Biochemist: Which surface does this minibinder cover on its target, the YCII-related domain-containing protein from Corynebacterium poyangense?

The target sequence is MSMSLFAVQYFYEGSPQEMAEIRPVHVEFLRGLHESGILKVSGPADGGISALLIFEAESKDYLKDILNQDPFWKSGFIKERPIREWNPAFGNIG

The starting binder is SFLKAVVELLSAFKKRKAKKLVKEQASFLQTIINPLAGMAARGEELTFRQADAIIKLLGREFKRQSPEGAELAKELKAEYEEVKAEEEAKANQ

Structure prediction before any mutation:
Amino acid sequence: MSMSLFAVQYFYEGSPQEMAEIRPVHVEFLRGLHESGILKVSGPADGGISALLIFEAESKDYLKDILNQDPFWKSGFIKERPIREWNPAFGNIG
Amino acid sequence: SFLKAVVELLSAFKKRKAKKLVKEQASFLQTIINPLAGMAARGEELTFRQADAIIKLLGREFKRQSPEGAELAKELKAEYEEVKAEEEAKANQ
Repeated sequence: MSMSLFAVQYFYEGSPQEMAEIRPVHVEFLRGLHESGILKVSGPADGGISALLIFEAESKDYLKDILNQDPFWKSGFIKERPIREWNPAFGNIG
Repeated sequence: SFLKAVVELLSAFKKRKAKKLVKEQASFLQTIINPLAGMAARGEELTFRQADAIIKLLGREFKRQSPEGAELAKELKAEYEEVKAEEEAKANQ
């Protein structure tokens, strides 16, 4: 079993009202990933105009396929979604 | 509840349209159904605007994912509007 950590940042673009309408299924999508162990931690960043998320997955391509199903991604509310393999040196989160 | 009715609609639609839905459409539909079912199990609700937006998103994705998607989107919207109208009538009693 070969798993890696990935740091992903969401940069949002979209009307606040339209995003709020889809947010319930977006939040539940992420909750499901957290419950399954794929999403380790996430939260709003930059005052809410972006989010930082840490995932554990077997590869970047596998993670992309999962994240392409996010209702926010499908709706076009995520303008950019840089994904970087991450090798933490110090610390713990949560 | 309205949310439970929406979950039942989407689940039944997926089953009835199994032959017409391509894998990508069926997969995304399930990706929407599961969250909503979890919300329903916790006693949560959707507003009509939230449900409208979710149905619109499903329709748009159906259209993108196969040539038959426009017909699927139209059928889903029609069935949803029946469910919504029934729930609106209850809410106005």

Structural biologist: A mostly helical patch, where the binder's second and third helices cover the target's nonpolar Ile22, Val25, Phe29 and Pro71, alongside its charged Glu21, Glu28 and Lys74. All structures and outcomes here are computed, not measured.

Biochemist: What happens with isoleucine in place of the binder's Arg49 and methionine in place of Gln50?

Structural biologist: That mutant comes out far behind the start in the prediction. Both original residues sit in the third helix by the target's Glu21, which Gln50 rests against. Nonpolar replacements may suit that acid poorly, but no reliable complex emerges to show it.

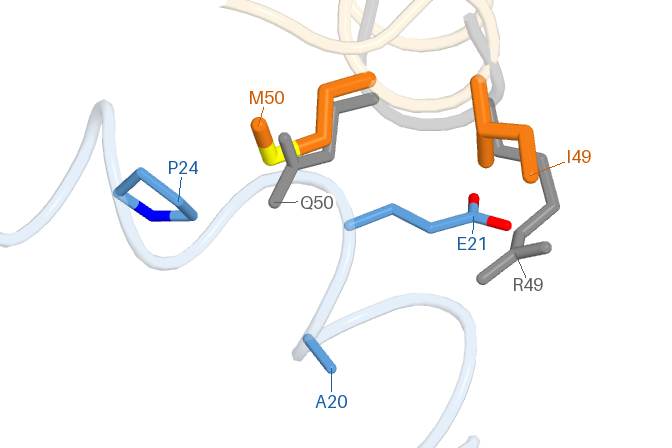
Isoleucine in place of Arg49 and methionine in place of Gln50 near the target's Ala20, Glu21 and Pro24, with old side chains gray, new ones orange and target residues blue. Each close-up shows one of several predicted models, with close polar atoms joined by dashes; the discussion ignores those that don't recur across predictions.

Biochemist: And methionine in place of Leu46, with tyrosine in place of Ala53?

Structural biologist: It comes out behind. Loop residue 46 loses its faint touch on the target's Pro24. Tyr53 reaches the target's Phe77 and hydrogen-bonds to Ser75, but the binder's Leu36 and Ile54 leave the target's Val25. The bulky ring may shift the binder off that nonpolar spot.

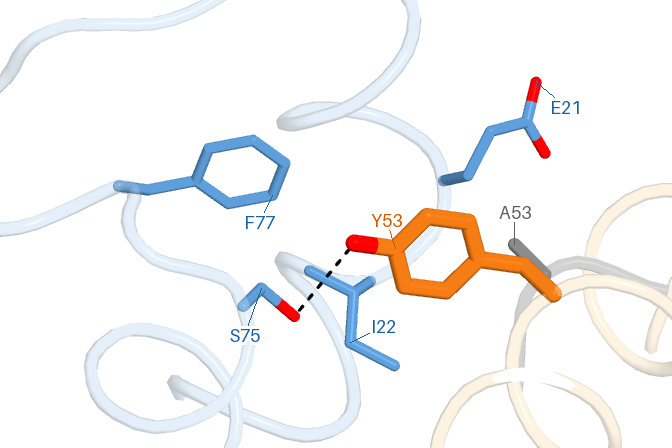
Tyrosine in place of Ala53, with the target's Glu21, Ile22, Ser75 and Phe77.

Biochemist: Leucine in place of Phe28, and tryptophan in place of Arg60?

Structural biologist: The prediction puts it far behind, with no dependable binding position. Phe28, in the second helix, lay against the target's Lys74, and Arg60, in the third, hydrogen-bonded to that lysine's backbone. Disturbing either could be responsible.

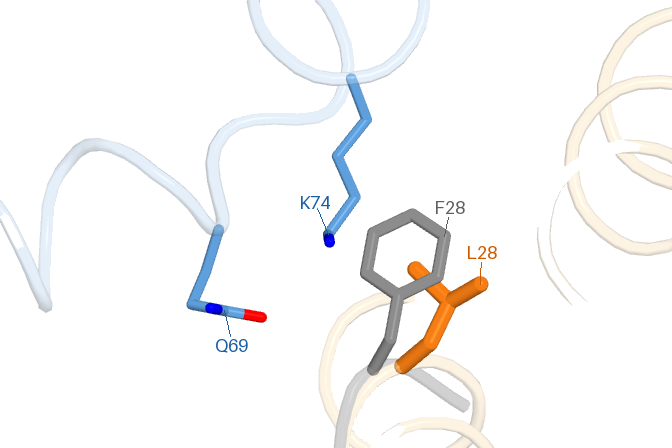
Leucine in place of Phe28, near the target's Gln69 and Lys74.

Biochemist: What about tryptophan in place of Phe28, with alanine in place of Arg49?

Structural biologist: This mutant comes out behind. Trp28 still meets the target's Lys74, and Ala49 grazes Glu21 as arginine did, so the contacts leave the result unexplained.

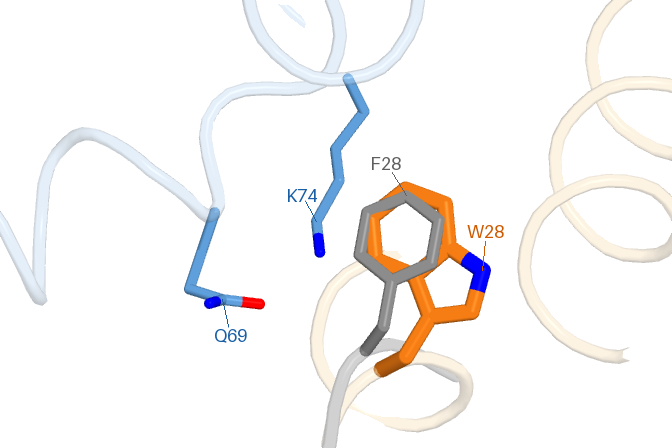
Tryptophan in place of Phe28, near the target's Gln69 and Lys74.

Biochemist: Methionine in place of Gln50, with isoleucine in place of Arg60?

Structural biologist: It lands behind in the prediction. Met50 keeps the target's Glu21 and adds Pro24, but Ile60 loses contact. An isoleucine side chain cannot donate arginine's hydrogen bond to the Lys74 backbone, which may outweigh the extra packing.

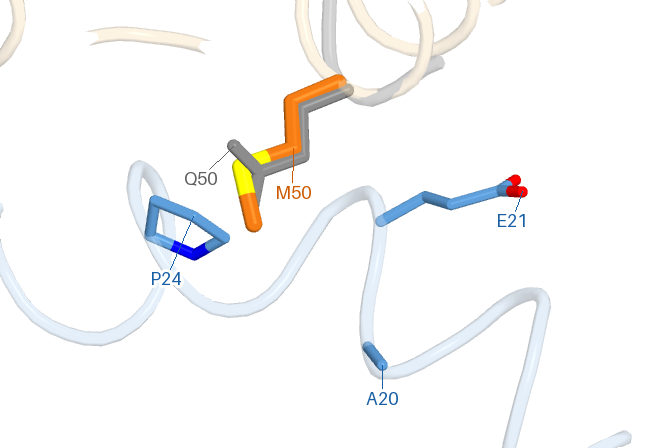
Methionine in place of Gln50, with the target's Ala20, Glu21 and Pro24.

Biochemist: Tyrosine in place of Arg42, and tryptophan in place of Gln50?

Structural biologist: That comes out far behind, and its placement is uncertain. Tyrosine cannot reproduce the salt bridge from Arg42, in the second helix, to the target's Glu28, and tryptophan may crowd the region around Glu21.

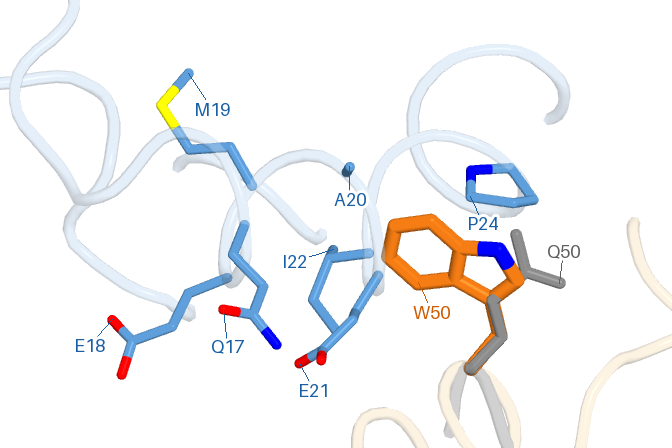
Tryptophan in place of Gln50, overlaid on the earlier pose near the target's Ala20, Glu21, Ile22 and Pro24.

Biochemist: How does histidine in place of Pro35 fare, with aspartate in place of Gln65?

Structural biologist: Far behind in the prediction, without a credible complex. Pro35, in the second helix, sat against the target's Glu28, while Gln65, in the third, only brushed Lys74. Histidine may be too large for the proline's space, though the replacements cannot be separated.

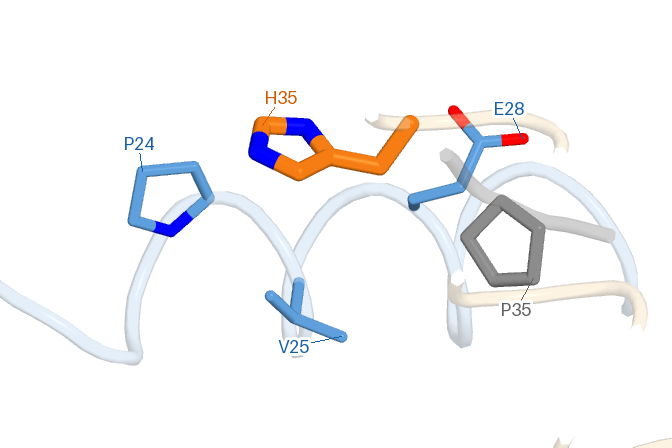
Histidine in place of Pro35, near the target's Pro24, Val25 and Glu28.

Biochemist: Glutamine in place of Glu44, and lysine in place of Arg64?

Structural biologist: This one comes out ahead and becomes the working design. Loop residue Glu44 sat near the target's equally negative Glu28, so neutral glutamine plausibly relieves repulsion. Lys64, in the third helix, remains positive but only skims the target's Lys74, whose charge lay close to the arginine. Either replacement could account for the gain.

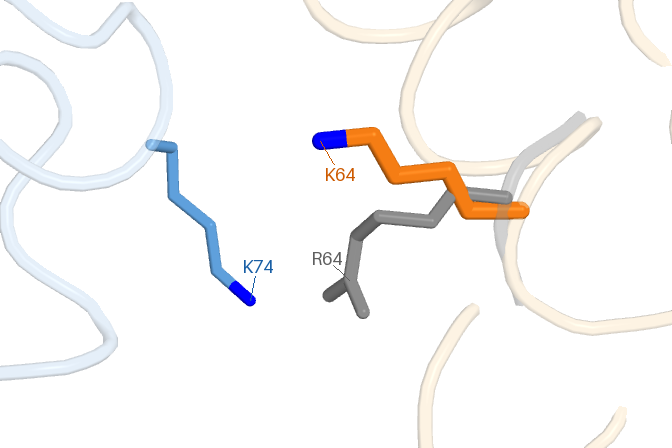
Lysine in place of Arg64, beside the target's Lys74.

Biochemist: From there, tryptophan in place of Leu57 and glutamine in place of Glu61?

Structural biologist: The mutant comes out far behind the working design, with no trustworthy pose. In the third helix, Leu57 nestled against the target's Pro71 and Lys74, and Glu61 formed a salt bridge with that lysine. Tryptophan may overfill the site, and glutamine lacks the charge.

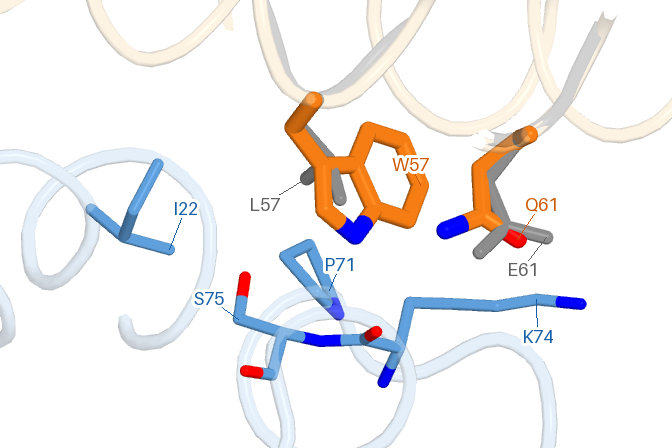
Tryptophan in place of Leu57 and glutamine in place of Glu61, overlaid on the earlier pose near the target's Ile22, Pro71, Lys74 and Ser75.

Biochemist: Methionine in place of both Gln44 and Leu57?

Structural biologist: They come out about level, so the working design stays. Met44 hardly meets the target's Glu28, like glutamine. Met57 keeps Pro71 and trades Lys74 for Ile22, suggesting that a nonpolar chain of similar size is tolerated.

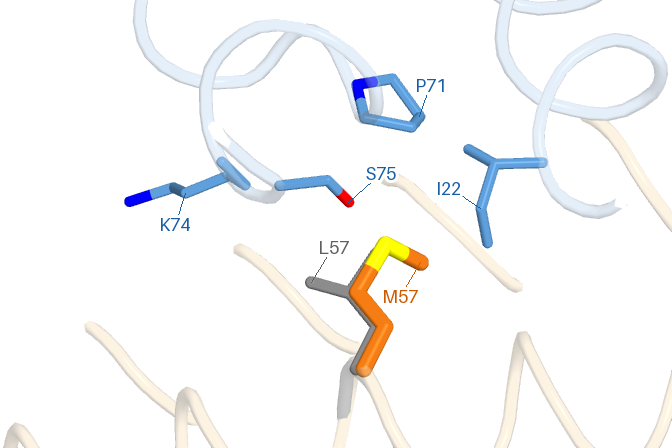
Methionine in place of Leu57, with the target's Ile22, Pro71, Lys74 and Ser75.

Biochemist: Histidine in place of Arg49, with asparagine in place of Leu57?

Structural biologist: The prediction leaves it far behind and finds no convincing complex. Arg49 only skirted the target's Gln17 and Glu21. Polar asparagine is probably a poor substitute for leucine against Pro71, though histidine may contribute.

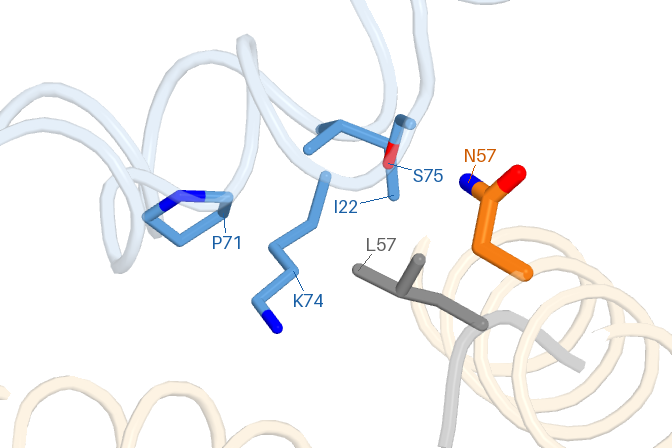
Asparagine in place of Leu57, near the target's Ile22, Pro71, Lys74 and Ser75.

Biochemist: Tyrosine in place of Phe28, and isoleucine in place of Gln44?

Structural biologist: It comes out roughly even and is not kept. Tyr28 retains the target's Lys74 and hydrogen-bonds to Ser75, while Ile44 stays marginal. Other contacts appear, but the binder's Thr31, Leu36 and Ala53 lose the target's Phe29, Val25 and Ile22, respectively, so the changes may cancel.

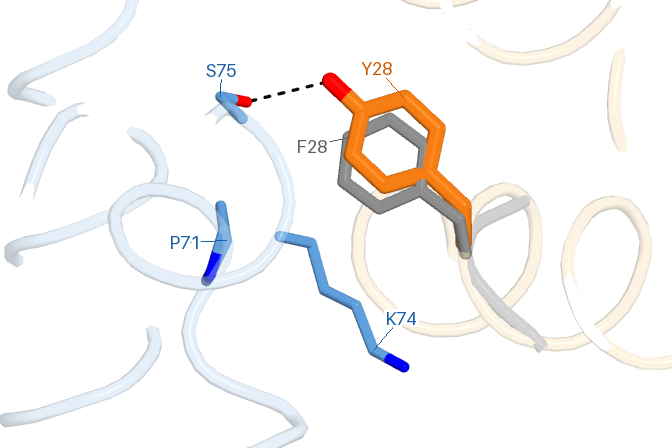
Tyrosine in place of Phe28, with the old binder overlaid on the new pose, near the target's Pro71, Lys74 and Ser75.

Biochemist: Serine in place of Arg42, with methionine in place of Ile54?

Structural biologist: Here the mutant comes out far behind. Met54, in the third helix, still covers the target's Val25, but Ser42 loses contact altogether. The missing salt bridge to Glu28 is the likelier cost, even though arginine sat near the target's positive Arg31.

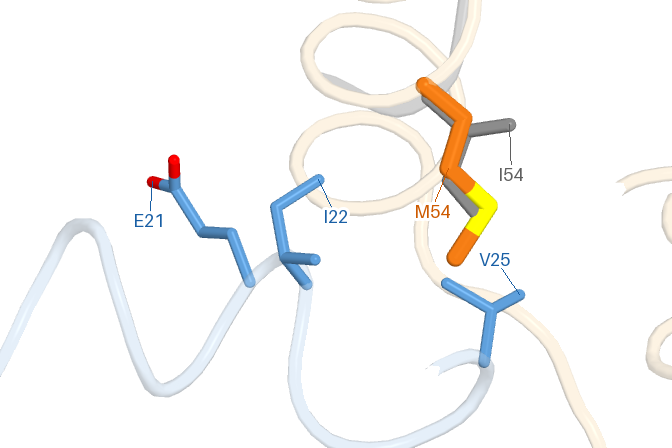
Methionine in place of Ile54, with the target's Glu21, Ile22 and Val25.

Biochemist: And glutamate in place of Arg42, with serine in place of Ala53?

Structural biologist: It falls behind in the prediction. Glu42 also gives up the bridge to the target's Glu28. Ser53 hydrogen-bonds to Glu21 but loses the nonpolar contact with Ile22, and the new bond apparently does not compensate.

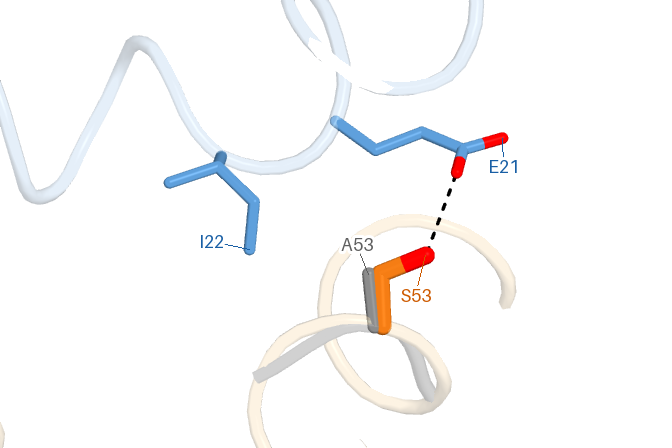
Serine in place of Ala53, with the target's Glu21 and Ile22.

Biochemist: Glutamate in place of Arg49, and isoleucine in place of Arg60?

Structural biologist: That comes out behind. Glu49 brings negative charge near the target's Glu21, and Ile60 loses arginine's now light touch on Lys74 and Ser75. Such slight contacts explain little, although repulsion may contribute.

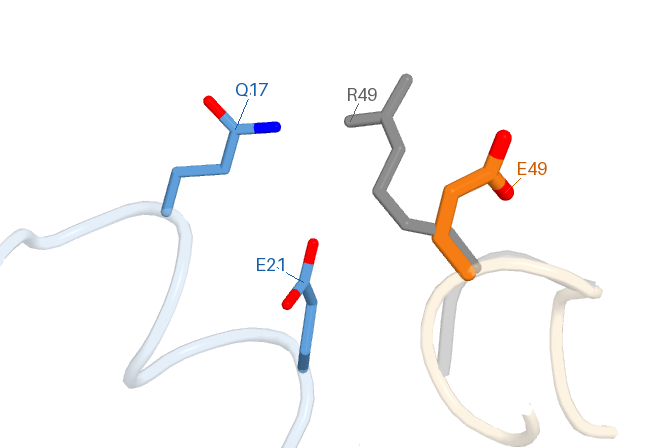
Glutamate in place of Arg49, near the target's Gln17 and Glu21.

Biochemist: What about alanine in place of Pro35, with glycine in place of Ala51?

Structural biologist: It comes out far ahead in the prediction and becomes the working design. Residue 35 moves from the target's Glu28 to Val25, while residue 51, in the third helix, makes no lasting contact either way. The binder's Phe28 gains the target's Pro71, Leu57 gains Ser75, and Arg60 regains its hydrogen bond to the Lys74 backbone. Removing proline may let the second helix settle better, but glycine's share is unknown.

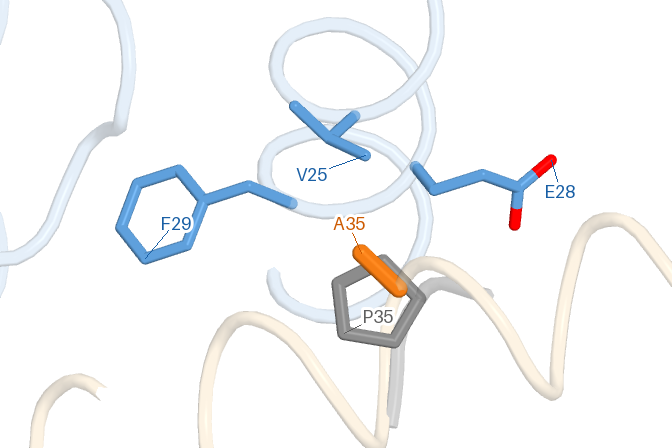
Alanine in place of Pro35, with the target's Val25, Glu28 and Phe29.

Biochemist: Which design is best overall?

Structural biologist: That one, carrying Ala35, Gln44, Gly51 and Lys64. It comes out far ahead of the start, with a confidently predicted interface.

Its sequence is SFLKAVVELLSAFKKRKAKKLVKEQASFLQTIINALAGMAARGQELTFRQGDAIIKLLGREFKKQSPEGAELAKELKAEYEEVKAEEEAKANQ

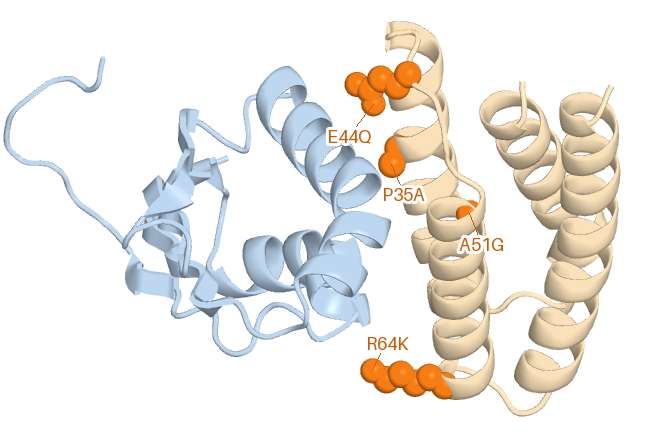
The final complex, with the target pale blue, the binder pale orange and side chains that differ from the start as orange spheres.

Biochemist: So what does this target want from a binder?

Structural biologist: The predictions favor a nonpolar center: the binder's Ala35, Leu36 and Ile54 on the target's Val25, Met39 on Pro24, small Ala53 on Ile22, and Ile32 on Pro71. Binder position 57 suits leucine or methionine against Pro71, and position 28 suits phenylalanine or tyrosine against Lys74.

Around that center, they favor the binder's Arg42 pairing with the target's Glu28 and Glu35, Glu61 pairing with Lys74, Arg60 bonding to the backbone of Lys74 and Ser75, and Gln50 and Arg49 beside Glu21, with an uncharged residue at binder position 44.

Since every replacement came paired, individual effects remain inferences. Still, the predictions argue against bulky rings at binder positions 35, 50, 53 and 57, a polar residue at 57, acids facing the target's glutamates, and giving up the salt bridges.